# Learning a Binding Site One Swap at a Time

The target is a nitrate reductase molybdenum cofactor assembly chaperone from Terriglobia, and the sequence shown may be only one domain of it. Chaperones of this family help nitrate reductase receive its metal cofactor.

Target sequence: MALYSLLATVFEYPEPALQESLSRCMAVLPPGASESYAQLADFESAVRGKSSGQLQEIYTSAFDLRPDCTLNLGYHLFGDDGRRGLFLAELKDRMEARGIPLGVELPDHLSLVLRYLDVADEEDRLCLIGDCLIPALSRITPQFERSGNPYRCVLQSLLSLILYQHEELAISPGAVAHHAAAQRAVPFHILE

The site mixes several kinds of chemistry. Helical residues Glu57 and Asp64 carry negative charge, as does Glu105 in a loop. Leu65, Pro67 and Leu106 offer greasy surface, Thr70 and Asn72 are polar, and Arg84 is positive.

The binder is a 64-residue minibinder.

Starting design: DEKEELAEELEKFIKKVEEKNPENPTIDPEIALKVLDRLLKRLKQGEDIEDIRKEFKEVLEIFQ

Here is the predicted structure of the unmutated complex.
């Protein structure tokens, strides 16, 4: 499944092909993910016609210059806690084992986590969705309510998609805890 | 000329960030370097000097 890898391109530093990436994302969304589709379409409309430099400024202002809005998900989970360093090391090992190039971003960057989801085994995928993506995105998205930055739309679209696909993980925290507890062979330190 | 002067200012500040001052990071130094490197690249690729200067000022105001 390449869905998360396509979405990852939207959360990367914008390239001139952003509009093409958006069109591809919208074309492959599950048919029932209406809310996610509408939110992605809102983002596409908001960034239409902007130059690469304008988009790059908007991206940097949204995510890199505001710590509360960073796409480095480990920061939202652990803050300045040393556990973020452990999470980074665990992600790096897993990503390298699956051939994911890191580039300039740290391993806990949303775009890299999304790319990993498409190649991860089910255990890691469900763990990252329930213990990383849902809680981190739930903390990031409210930070955009007042900024007016269009990247709010694509963050909302991602969270809507995850909730559509994994409703039991979001509505029933016991389901997440039960799944994680049932798999308590915990090589992934974020569960400890 | 203005391009070269701004590029030199960016490179000087990048070097200052690389000297590691752990006491005061409002932004993770690795993130600041990523942003500054991207600004320098955009400047060299011909993006408008005033746009680059505006973003550089934002980084300076935040990173301290």
């Amino acid at each position: 499944m390449a869905l998360y890898s396509l979405l990852a391109t939207v959360f990367e530093y914008p390239e001139p092909a952003l509009q093409e990436s958006l069109s591809r994302c919208m074309a492959v969304l599950p048919p029932g993910a209406s809310e996610s589709y509408a939110q992605l379409a809102d983002f596409e409309s908001a960034v239409r016609g902007k130059s690469s430099g304008q988009l790059q400024e908007i991206y940097t202002s949204a995510f890199d210059l505001r710590p509360d809005c960073t796409l480095n998900l480990g920061y939202h989970l652990f803050g300045d806690d040393g556990r973020r360093g452990l999470f980074l090391a665990e992600l790096k090992d897993r990503m390298e084992a699956r051939g994911i190039p890191l580039g300039v971003e740290l391993p806990d960057h949303l775009s890299l986590v999304l790319r990993y989801l498409d190649v991860a085994d089910e255990e890691d995928r469900l763990c990252l969705i329930g213990d990383c993506l849902i809680p981190a995105l739930s903390r990031i998205t409210p930070q955009f309510e007042r900024s007016g930055n269009p990247y709010r739309c694509v963050l909302q679209s991602l969270l809507s998609l995850i909730l559509y696909q994994h409703e039991e993980l979001a509505i029933s925290p016991g389901a997440v805890a039960h799944h994680a507890a049932a798999q308590r062979a915990v090589p992934f330190h974020i569960l400890e | 000329d203005e391009k070269e002067e701004l590029a030199e200012e960016l490179e000087k500040f990048i070097k200052k960030v690389e000297e590691k001052n752990p006491e005061n990071p409002t932004i993770d130094p690795e993130i600041a370097l990523k942003v500054l490197d991207r600004l320098l690249k955009r400047l060299k690729q011909g993006e408008d000097i005033e746009d680059i200067r505006k973003e550089f000022k934002e980084v300076l105001e935040i990173f301290q």

Its second helix supplies most of the contacts. Binder Lys34 and Arg38 form salt bridges with target Asp64 and Glu105, Asp28 pairs with target Arg84, and Ile27, Ile31 and Val35 add packing. On the third helix, Lys54 pairs with target Glu57, while Ile62 rests against target Leu65.

Every structure and every effect on binding described here comes from a structure prediction model and its scoring of the interface, not from an experiment. Each step below changes the reference, meaning the best design so far. Try to guess each result before reading on.

## Lys34Tyr / Arg38Leu

Both residues sit on helix 2. In the reference, Lys34 and Arg38 each form salt bridges with the target's Asp64 and Glu105, and Arg38 also packs against the target's Tyr13. What happens when an aromatic and a greasy side chain take their places?

Prediction: the double swap strongly underperforms in silico, and the reference stays. The model settles on no reliable placement, so there are no new contacts to read. A likely reason is the loss of two positive charges facing acidic residues, though the pair cannot be separated.

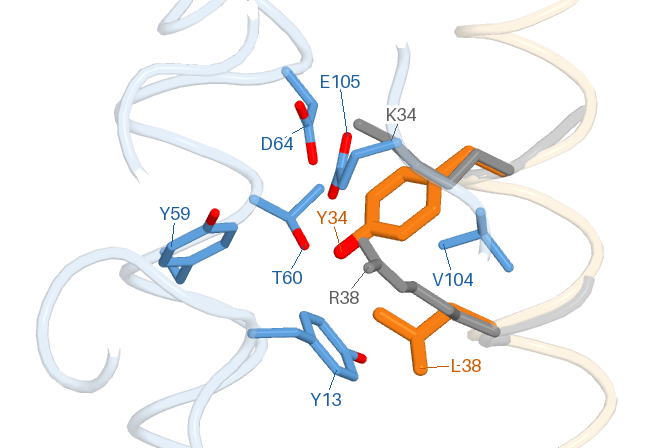
Lys34Tyr / Arg38Leu laid onto the earlier design's pose, with old side chains gray, new ones orange, and target residues including Tyr13, Asp64 and Glu105 blue. The close-ups each come from a single predicted structure, whose polar contacts are dashed; the discussion ignores those that don't recur across predictions.

## Asp28Ser / Lys34Leu / Ile62Val

Asp28 pairs with the target's Arg84, Lys34 with the target's Asp64 and Glu105, and Ile62, on helix 3, packs against the target's Leu65. Can the interface accept serine, leucine and a slightly smaller valine here?

Prediction: the variant ranks worse, and the reference is kept. Its pose is again too uncertain to compare contacts. Two of the swaps remove charges that had opposite partners, which may explain the drop, but no single swap can be blamed.

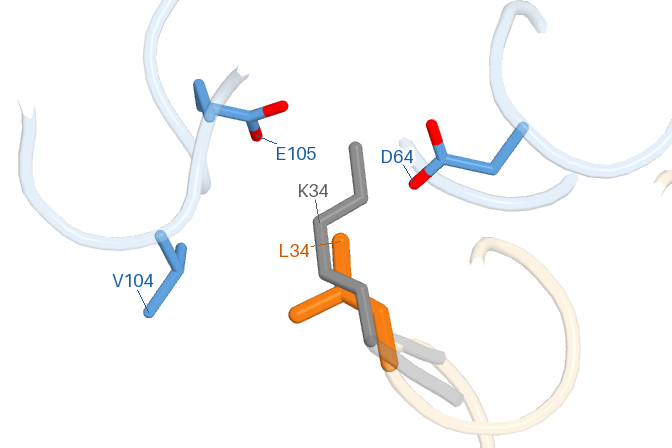
The Lys34Leu swap beside the target's Asp64, Val104 and Glu105.

## Ile27Gln / Glu47Asp

Ile27 opens helix 2 and packs against the target's Leu65. Glu47, in a loop, only grazes the target's Gly53 and Gln56. Does a polar side chain at 27, with a shorter acid at 47, help or hurt?

Prediction: this pair is expected to enhance affinity, and it becomes the new reference. The contacts do not explain why. Gln27 holds no lasting contact, Asp47 still only grazes its neighbors, and Asp28 loses its salt bridge with the target's Arg84.

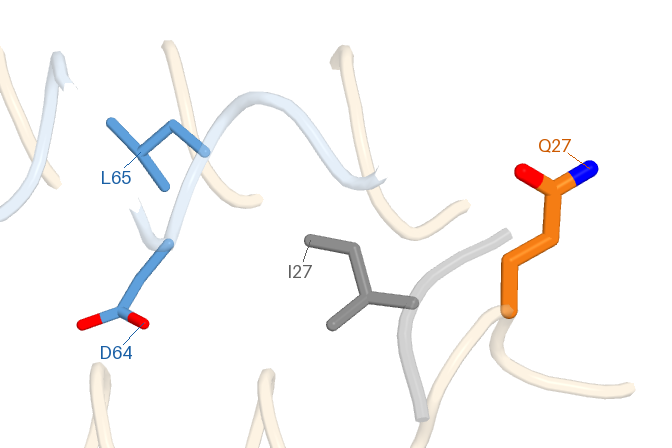
The Ile27Gln swap beside the target's Asp64 and Leu65.

## Lys34Ala / Phe63Ser

Lys34 still bridges to the target's Asp64 and Glu105. Phe63, near the end of helix 3, lightly brushes the target's Asp64 and Leu65. How much does the interface depend on these two larger side chains?

Prediction: predicted affinity is much lower, so the reference does not change. No dependable pose emerges. Alanine cannot supply lysine's positive charge, which probably matters beside two acids, but the loss of the aromatic ring may contribute too.

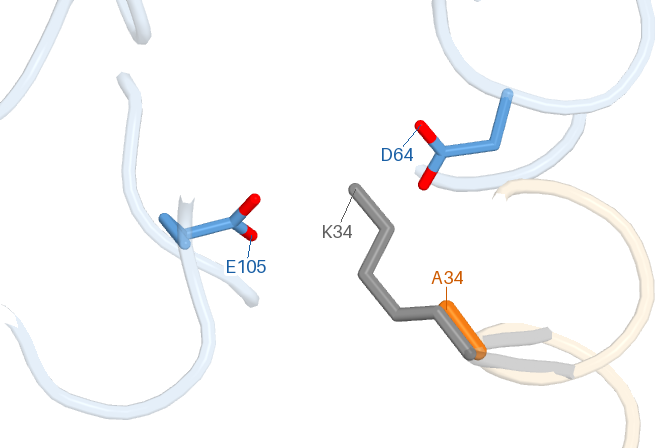
The Lys34Ala swap laid onto the earlier design's pose, beside the target's Asp64 and Glu105.

## Lys54Asn

Lys54 lies on helix 3. It paired with the target's Glu57 in the starting design, but holds no lasting contact in the current reference. Is it free to become a neutral asparagine?

Prediction: the swap ranks worse, and the reference stays. Asn54 makes no lasting contact either, so the contacts alone do not account for the result. Losing a positive charge near the acidic Glu57 is one possible cause.

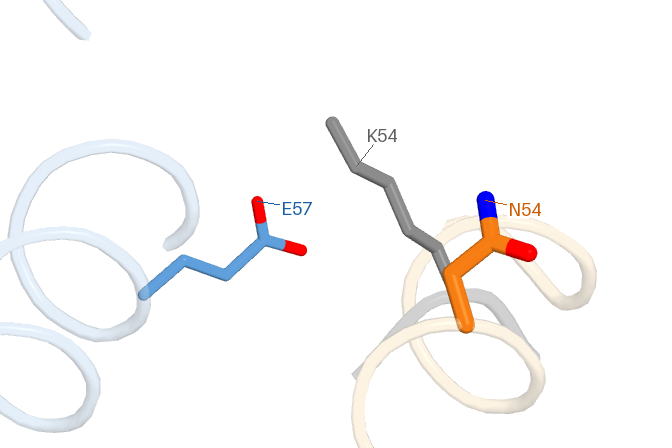
The Lys54Asn swap beside the target's Glu57.

## Arg38Gln

Arg38 packs against the target's Tyr13 and forms salt bridges with its Asp64 and Glu105. Glutamine is polar but uncharged. Is polarity enough?

Prediction: this single swap is expected to reduce affinity by a wide margin, and the reference is retained. The model offers no trustworthy pose. Because nothing else changes, the drop belongs to position 38, and the missing positive charge is the likely reason.

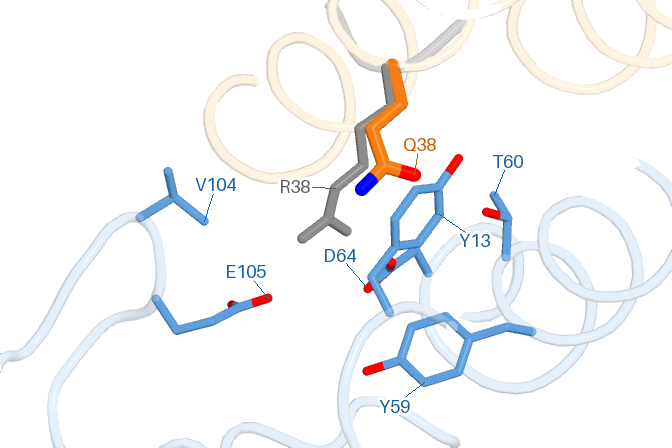
The Arg38Gln swap laid onto the earlier design's pose, beside target residues including Tyr13, Asp64 and Glu105.

## Val35Tyr

Val35, on helix 2, packs against the target's Thr60 and Asp64. Would a large aromatic side chain gain more surface here?

Prediction: the tyrosine variant falls far behind the reference in silico, so the reference stands. Its placement is not reliable enough to list contacts. Tyrosine is much bulkier than valine, and the space between the helices may not admit it.

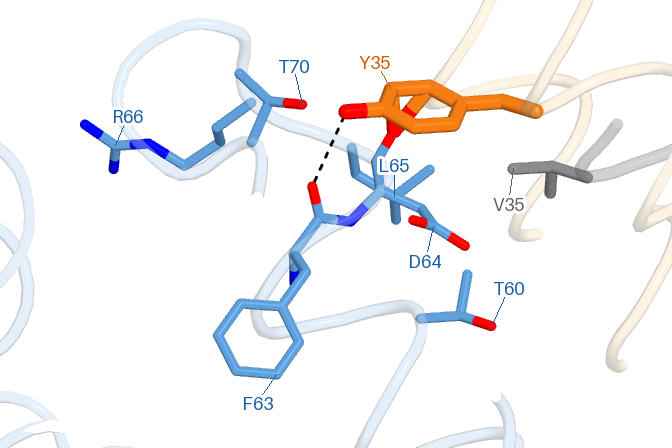
The Val35Tyr swap beside target residues including Thr60, Asp64 and Leu65.

## Ile31Gln

Ile31, also on helix 2, packs against the target's Asp64. What if this greasy side chain becomes a polar one?

Prediction: Ile31Gln outperforms the reference in silico and replaces it. The Gln31 side chain hydrogen-bonds to both the backbone and the side chain of the target's Asp64. Arg42 now packs against the target's Glu57, while Val35 gives up its packing on Asp64. A polar group probably suits a charged neighbor better than isoleucine does.

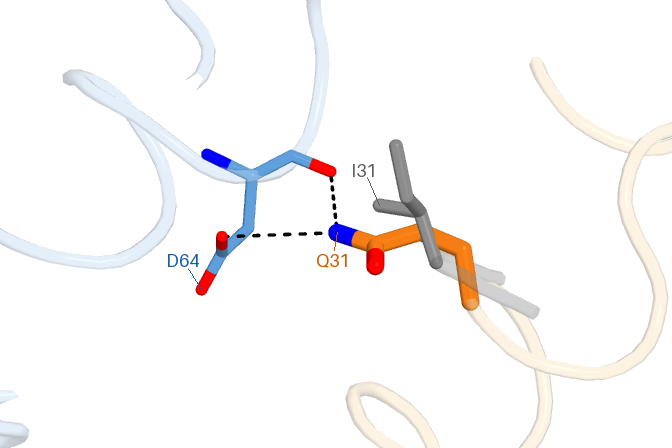
The Ile31Gln swap beside the target's Asp64.

## Asp51Pro / Glu58Ser

Both positions are on helix 3. Asp51 sits close to the target's Glu57, where like charges meet, and Glu58 grazes the target's Leu65. Does removing two negative charges ease the fit?

Prediction: predicted affinity is far lower, and the reference is unchanged. Pro51 and Ser58 still graze the same target residues, and Val35 regains its packing on Asp64, so the contacts do not show the problem. Proline often disturbs helices, which may be the cause, but the two swaps are not tested apart.

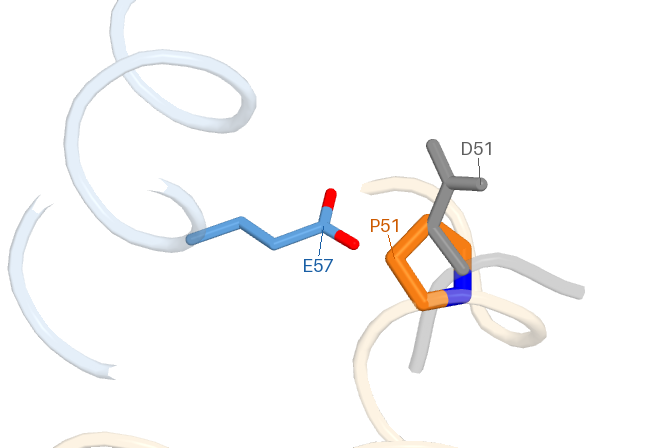
The Asp51Pro swap beside the target's Glu57.

## Asp28Leu / Glu30His

In the current reference, neither of these helix 2 acids has a lasting contact with the target. Should they become a greasy leucine and an aromatic histidine?

Prediction: the pair ranks better and is carried forward as the new reference. Leu28 packs against the target's Pro67, and His30 against its Leu106. Nearby, Pro25 also reaches Leu106, Thr26 packs on the target's Asp80, and Gln27 hydrogen-bonds to its Thr70. In exchange, Gln31 loses its bond to the Asp64 side chain and Arg42 its packing on Gln56. The new contact with nonpolar surface is a plausible source of the gain, shared between the two swaps.

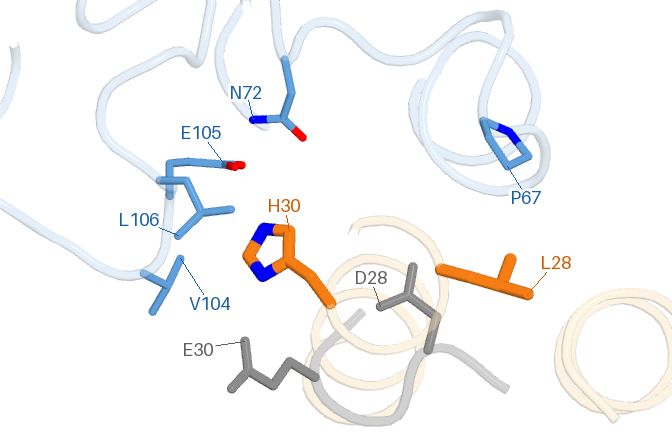
Asp28Leu / Glu30His beside target residues including Pro67 and Leu106.

## Thr26Asn / Gln27Lys / Arg38Asn

Thr26 packs on the target's Asp80. The Gln27 side chain hydrogen-bonds to the target's Thr70, Asn72 and Arg84, while its backbone bonds to Asp80. Arg38 keeps its salt bridges with Asp64 and Glu105. Can all three change together?

Prediction: the triple swap is far worse in the model's ranking, and the reference remains. No reliable pose is available. The lost charge at 38 is a likely contributor, since Arg38Gln alone also brings a large drop, but the other two swaps may add to it.

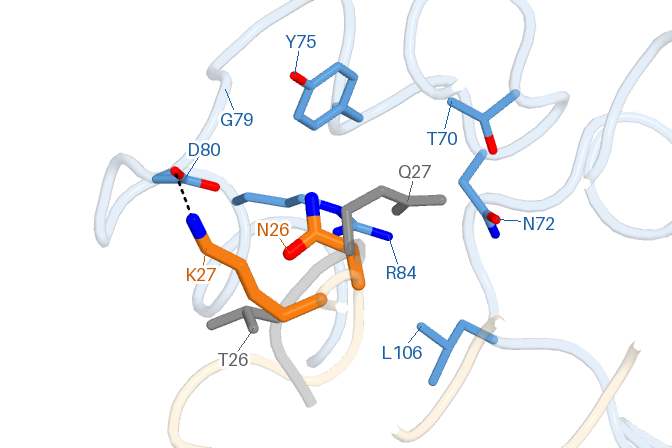
Thr26Asn / Gln27Lys beside target residues including Thr70, Asn72, Asp80 and Arg84.

## Gln27Met / Val35Thr

Gln27 holds the hydrogen bonds just described and packs on the target's Thr70, Asn72 and Tyr75. Val35 packs on the target's Thr60, Asp64 and Leu65. Would a greasier 27 and a more polar 35 do as well?

Prediction: the variant underperforms in silico, and the reference is kept. Met27 preserves the packing, adds Pro67 and keeps the backbone bond to Asp80, but the side-chain hydrogen bonds disappear. Thr35 only skims its former partners. Lost polar contacts at 27 may explain the result, though weaker packing at 35 is an equal candidate.

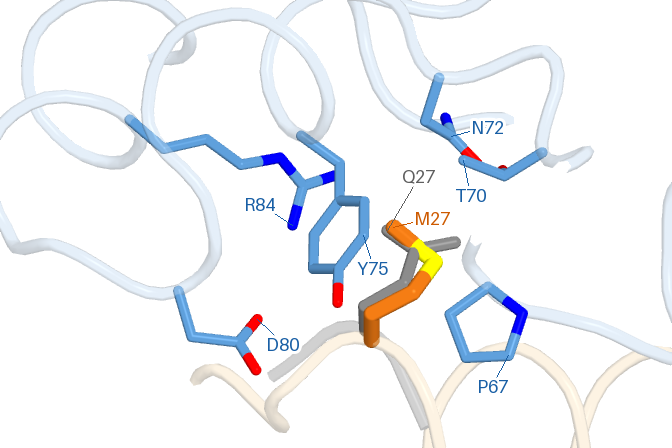
The Gln27Met swap beside target residues including Pro67, Thr70, Asn72 and Arg84.

## Asn24Lys / Glu55Ile / Ile62Glu

Asn24, in a loop, has no lasting contact. On helix 3, Glu55 packs on the target's Thr60 but sits close to the like-charged Glu57, and Ile62 packs on the target's Leu65. What follows from exchanging these characters?

Prediction: the triple swap is expected to enhance affinity and becomes the reference. Ile55 now packs on the target's Glu57, and Glu62 touches both Leu65 and Arg66. Lys24 still has no lasting contact, while Pro25 loses Leu106 and Val35 loses Leu65. Removing the negative charge at 55 probably eases repulsion with Glu57, but the gain cannot be assigned to one swap.

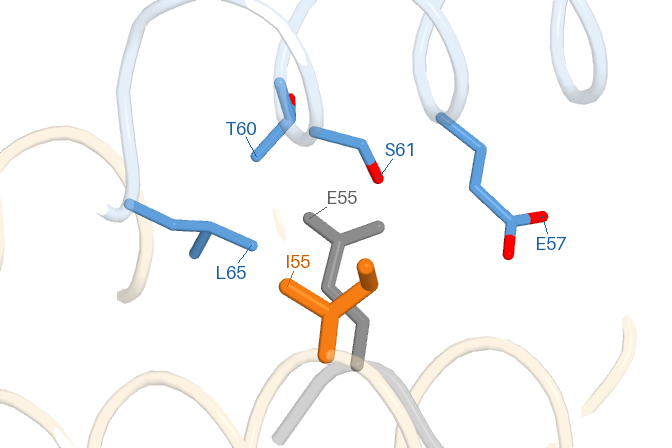
The Glu55Ile swap beside the target's Glu57, Thr60, Ser61 and Leu65.

## Gln27Arg / Lys34Gln / Glu62Gln

Gln27 keeps its hydrogen bonds to the target's Thr70, Asn72 and Arg84, Lys34 its salt bridges with Asp64 and Glu105, and Glu62 its contacts with Leu65 and Arg66. How does the site respond when all three charges shift?

Prediction: predicted affinity drops sharply, and the reference holds. The pose is too uncertain to interpret in detail. Loss of the positive charge at 34 is a reasonable suspect, although the three effects remain entangled.

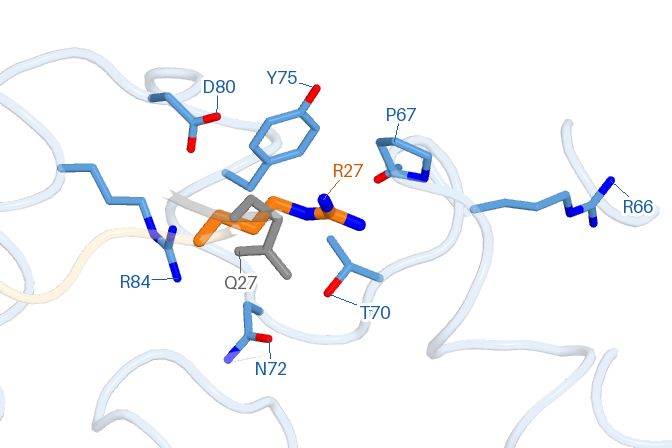
The Gln27Arg swap beside target residues including Thr70, Asn72, Asp80 and Arg84.

## Thr26Pro / Leu36Gly

Thr26 packs on the target's Asp80 from the loop before helix 2. Leu36, within that helix, has no lasting contact with the target. Does the interface notice a change at either place?

Prediction: the pair ranks worse, so the reference stays. Pro26 merely grazes Asp80, and Gly36 touches nothing lasting. Glycine tends to make helices more flexible, which may matter even away from the target, but the weaker contact at 26 could also be responsible.

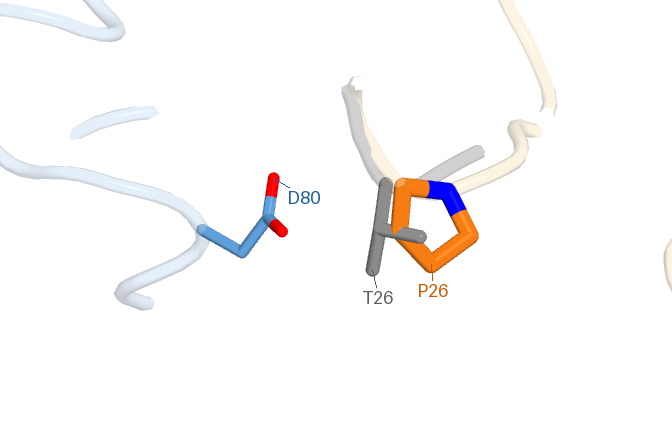
The Thr26Pro swap beside the target's Asp80.

## Ile49Val / Lys54Arg / Val59Ala

All three are on helix 3. Ile49 has no lasting target contact, Lys54 forms a salt bridge with the target's Glu57, and Val59 grazes the target's Leu65. Do these conservative swaps shift the balance?

Prediction: the variant performs about the same as the reference, which is therefore retained. Arg54 keeps the salt bridge, and Ala59 still grazes Leu65. Val35 and Phe63 gain packing on Leu65 without a clear benefit. Preserving the positive charge at 54 fits the small change.

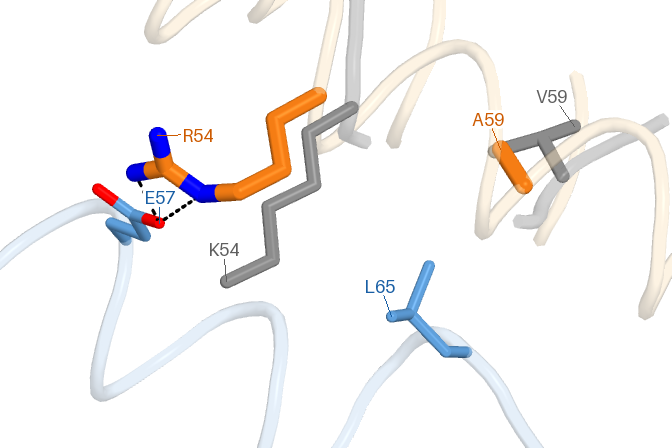
Lys54Arg / Val59Ala beside the target's Glu57 and Leu65.

## Thr26Pro / Ala32Gly / Val59Ala

Thr26 again packs on the target's Asp80. Ala32, on helix 2, has no lasting contact, and Val59 grazes the target's Leu65. What does this combination do?

Prediction: predicted affinity is far lower, and the reference is unchanged. Pro26 only skims Asp80, while Gly32 and Ala59 leave their direct contacts much as before. Gln31 gains a side-chain hydrogen bond to the backbone of Arg66, and Val35 and Phe63 gain packing on Leu65, so the visible contacts do not explain so large a loss. Greater flexibility from glycine in helix 2 is one possibility.

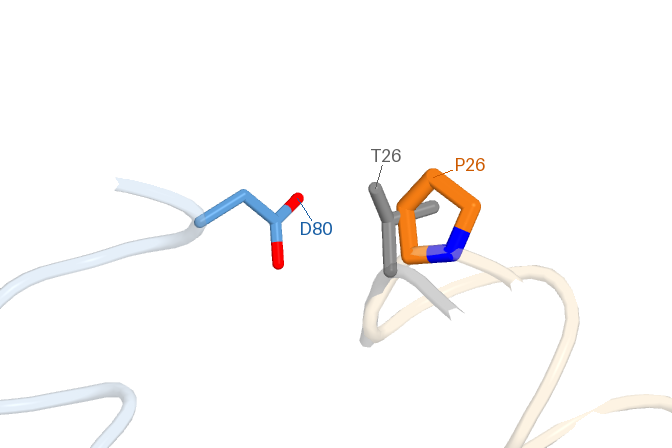
The Thr26Pro swap beside the target's Asp80.

## The Best Design

The overall best is the design reached with Asn24Lys / Glu55Ile / Ile62Glu. It also carries Ile27Gln, Glu47Asp, Ile31Gln, Asp28Leu and Glu30His, and it ranks far better than the starting design in the model.

Final design: DEKEELAEELEKFIKKVEEKNPEKPTQLPHQALKVLDRLLKRLKQGDDIEDIRKIFKEVLEEFQ

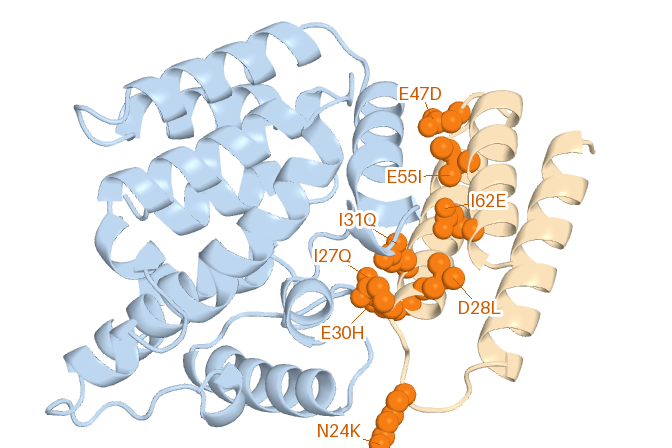
The whole final complex, with the target pale blue, the binder pale orange, and side chains that differ from the start shown as orange spheres.

## What This Target Wants from a Binder

The predictions favor positive charge at binder positions 34 and 38, facing the target's Asp64 and Glu105. The evidence is firmest at 38, where a lone swap to glutamine brings a large drop. Every neutral replacement of Lys34 also ranks lower, but always alongside other swaps. At 54, asparagine alone ranks worse, while arginine appears in a combination that holds level, so a positive residue near Glu57 looks preferable.

Polar glutamine is favored at 31, where it bonds to Asp64. It also appears to suit 27, where it reaches Thr70, Asn72 and Arg84, although every test at 27 includes other changes. Leucine at 28 and histidine at 30 work as a pair against Pro67 and Leu106.

Position 35 seems to want a compact, greasy side chain: tyrosine alone is much worse, and threonine is worse in company. On helix 3, isoleucine at 55 and glutamate at 62 belong to a favorable trio, without separate proof for either.

The predictions advise against removing the positive charges on helix 2 or forcing bulk in at 35. They also suggest caution with proline at 26 or 51, and with glycine inside helix 2, since each appears only in combinations that rank lower.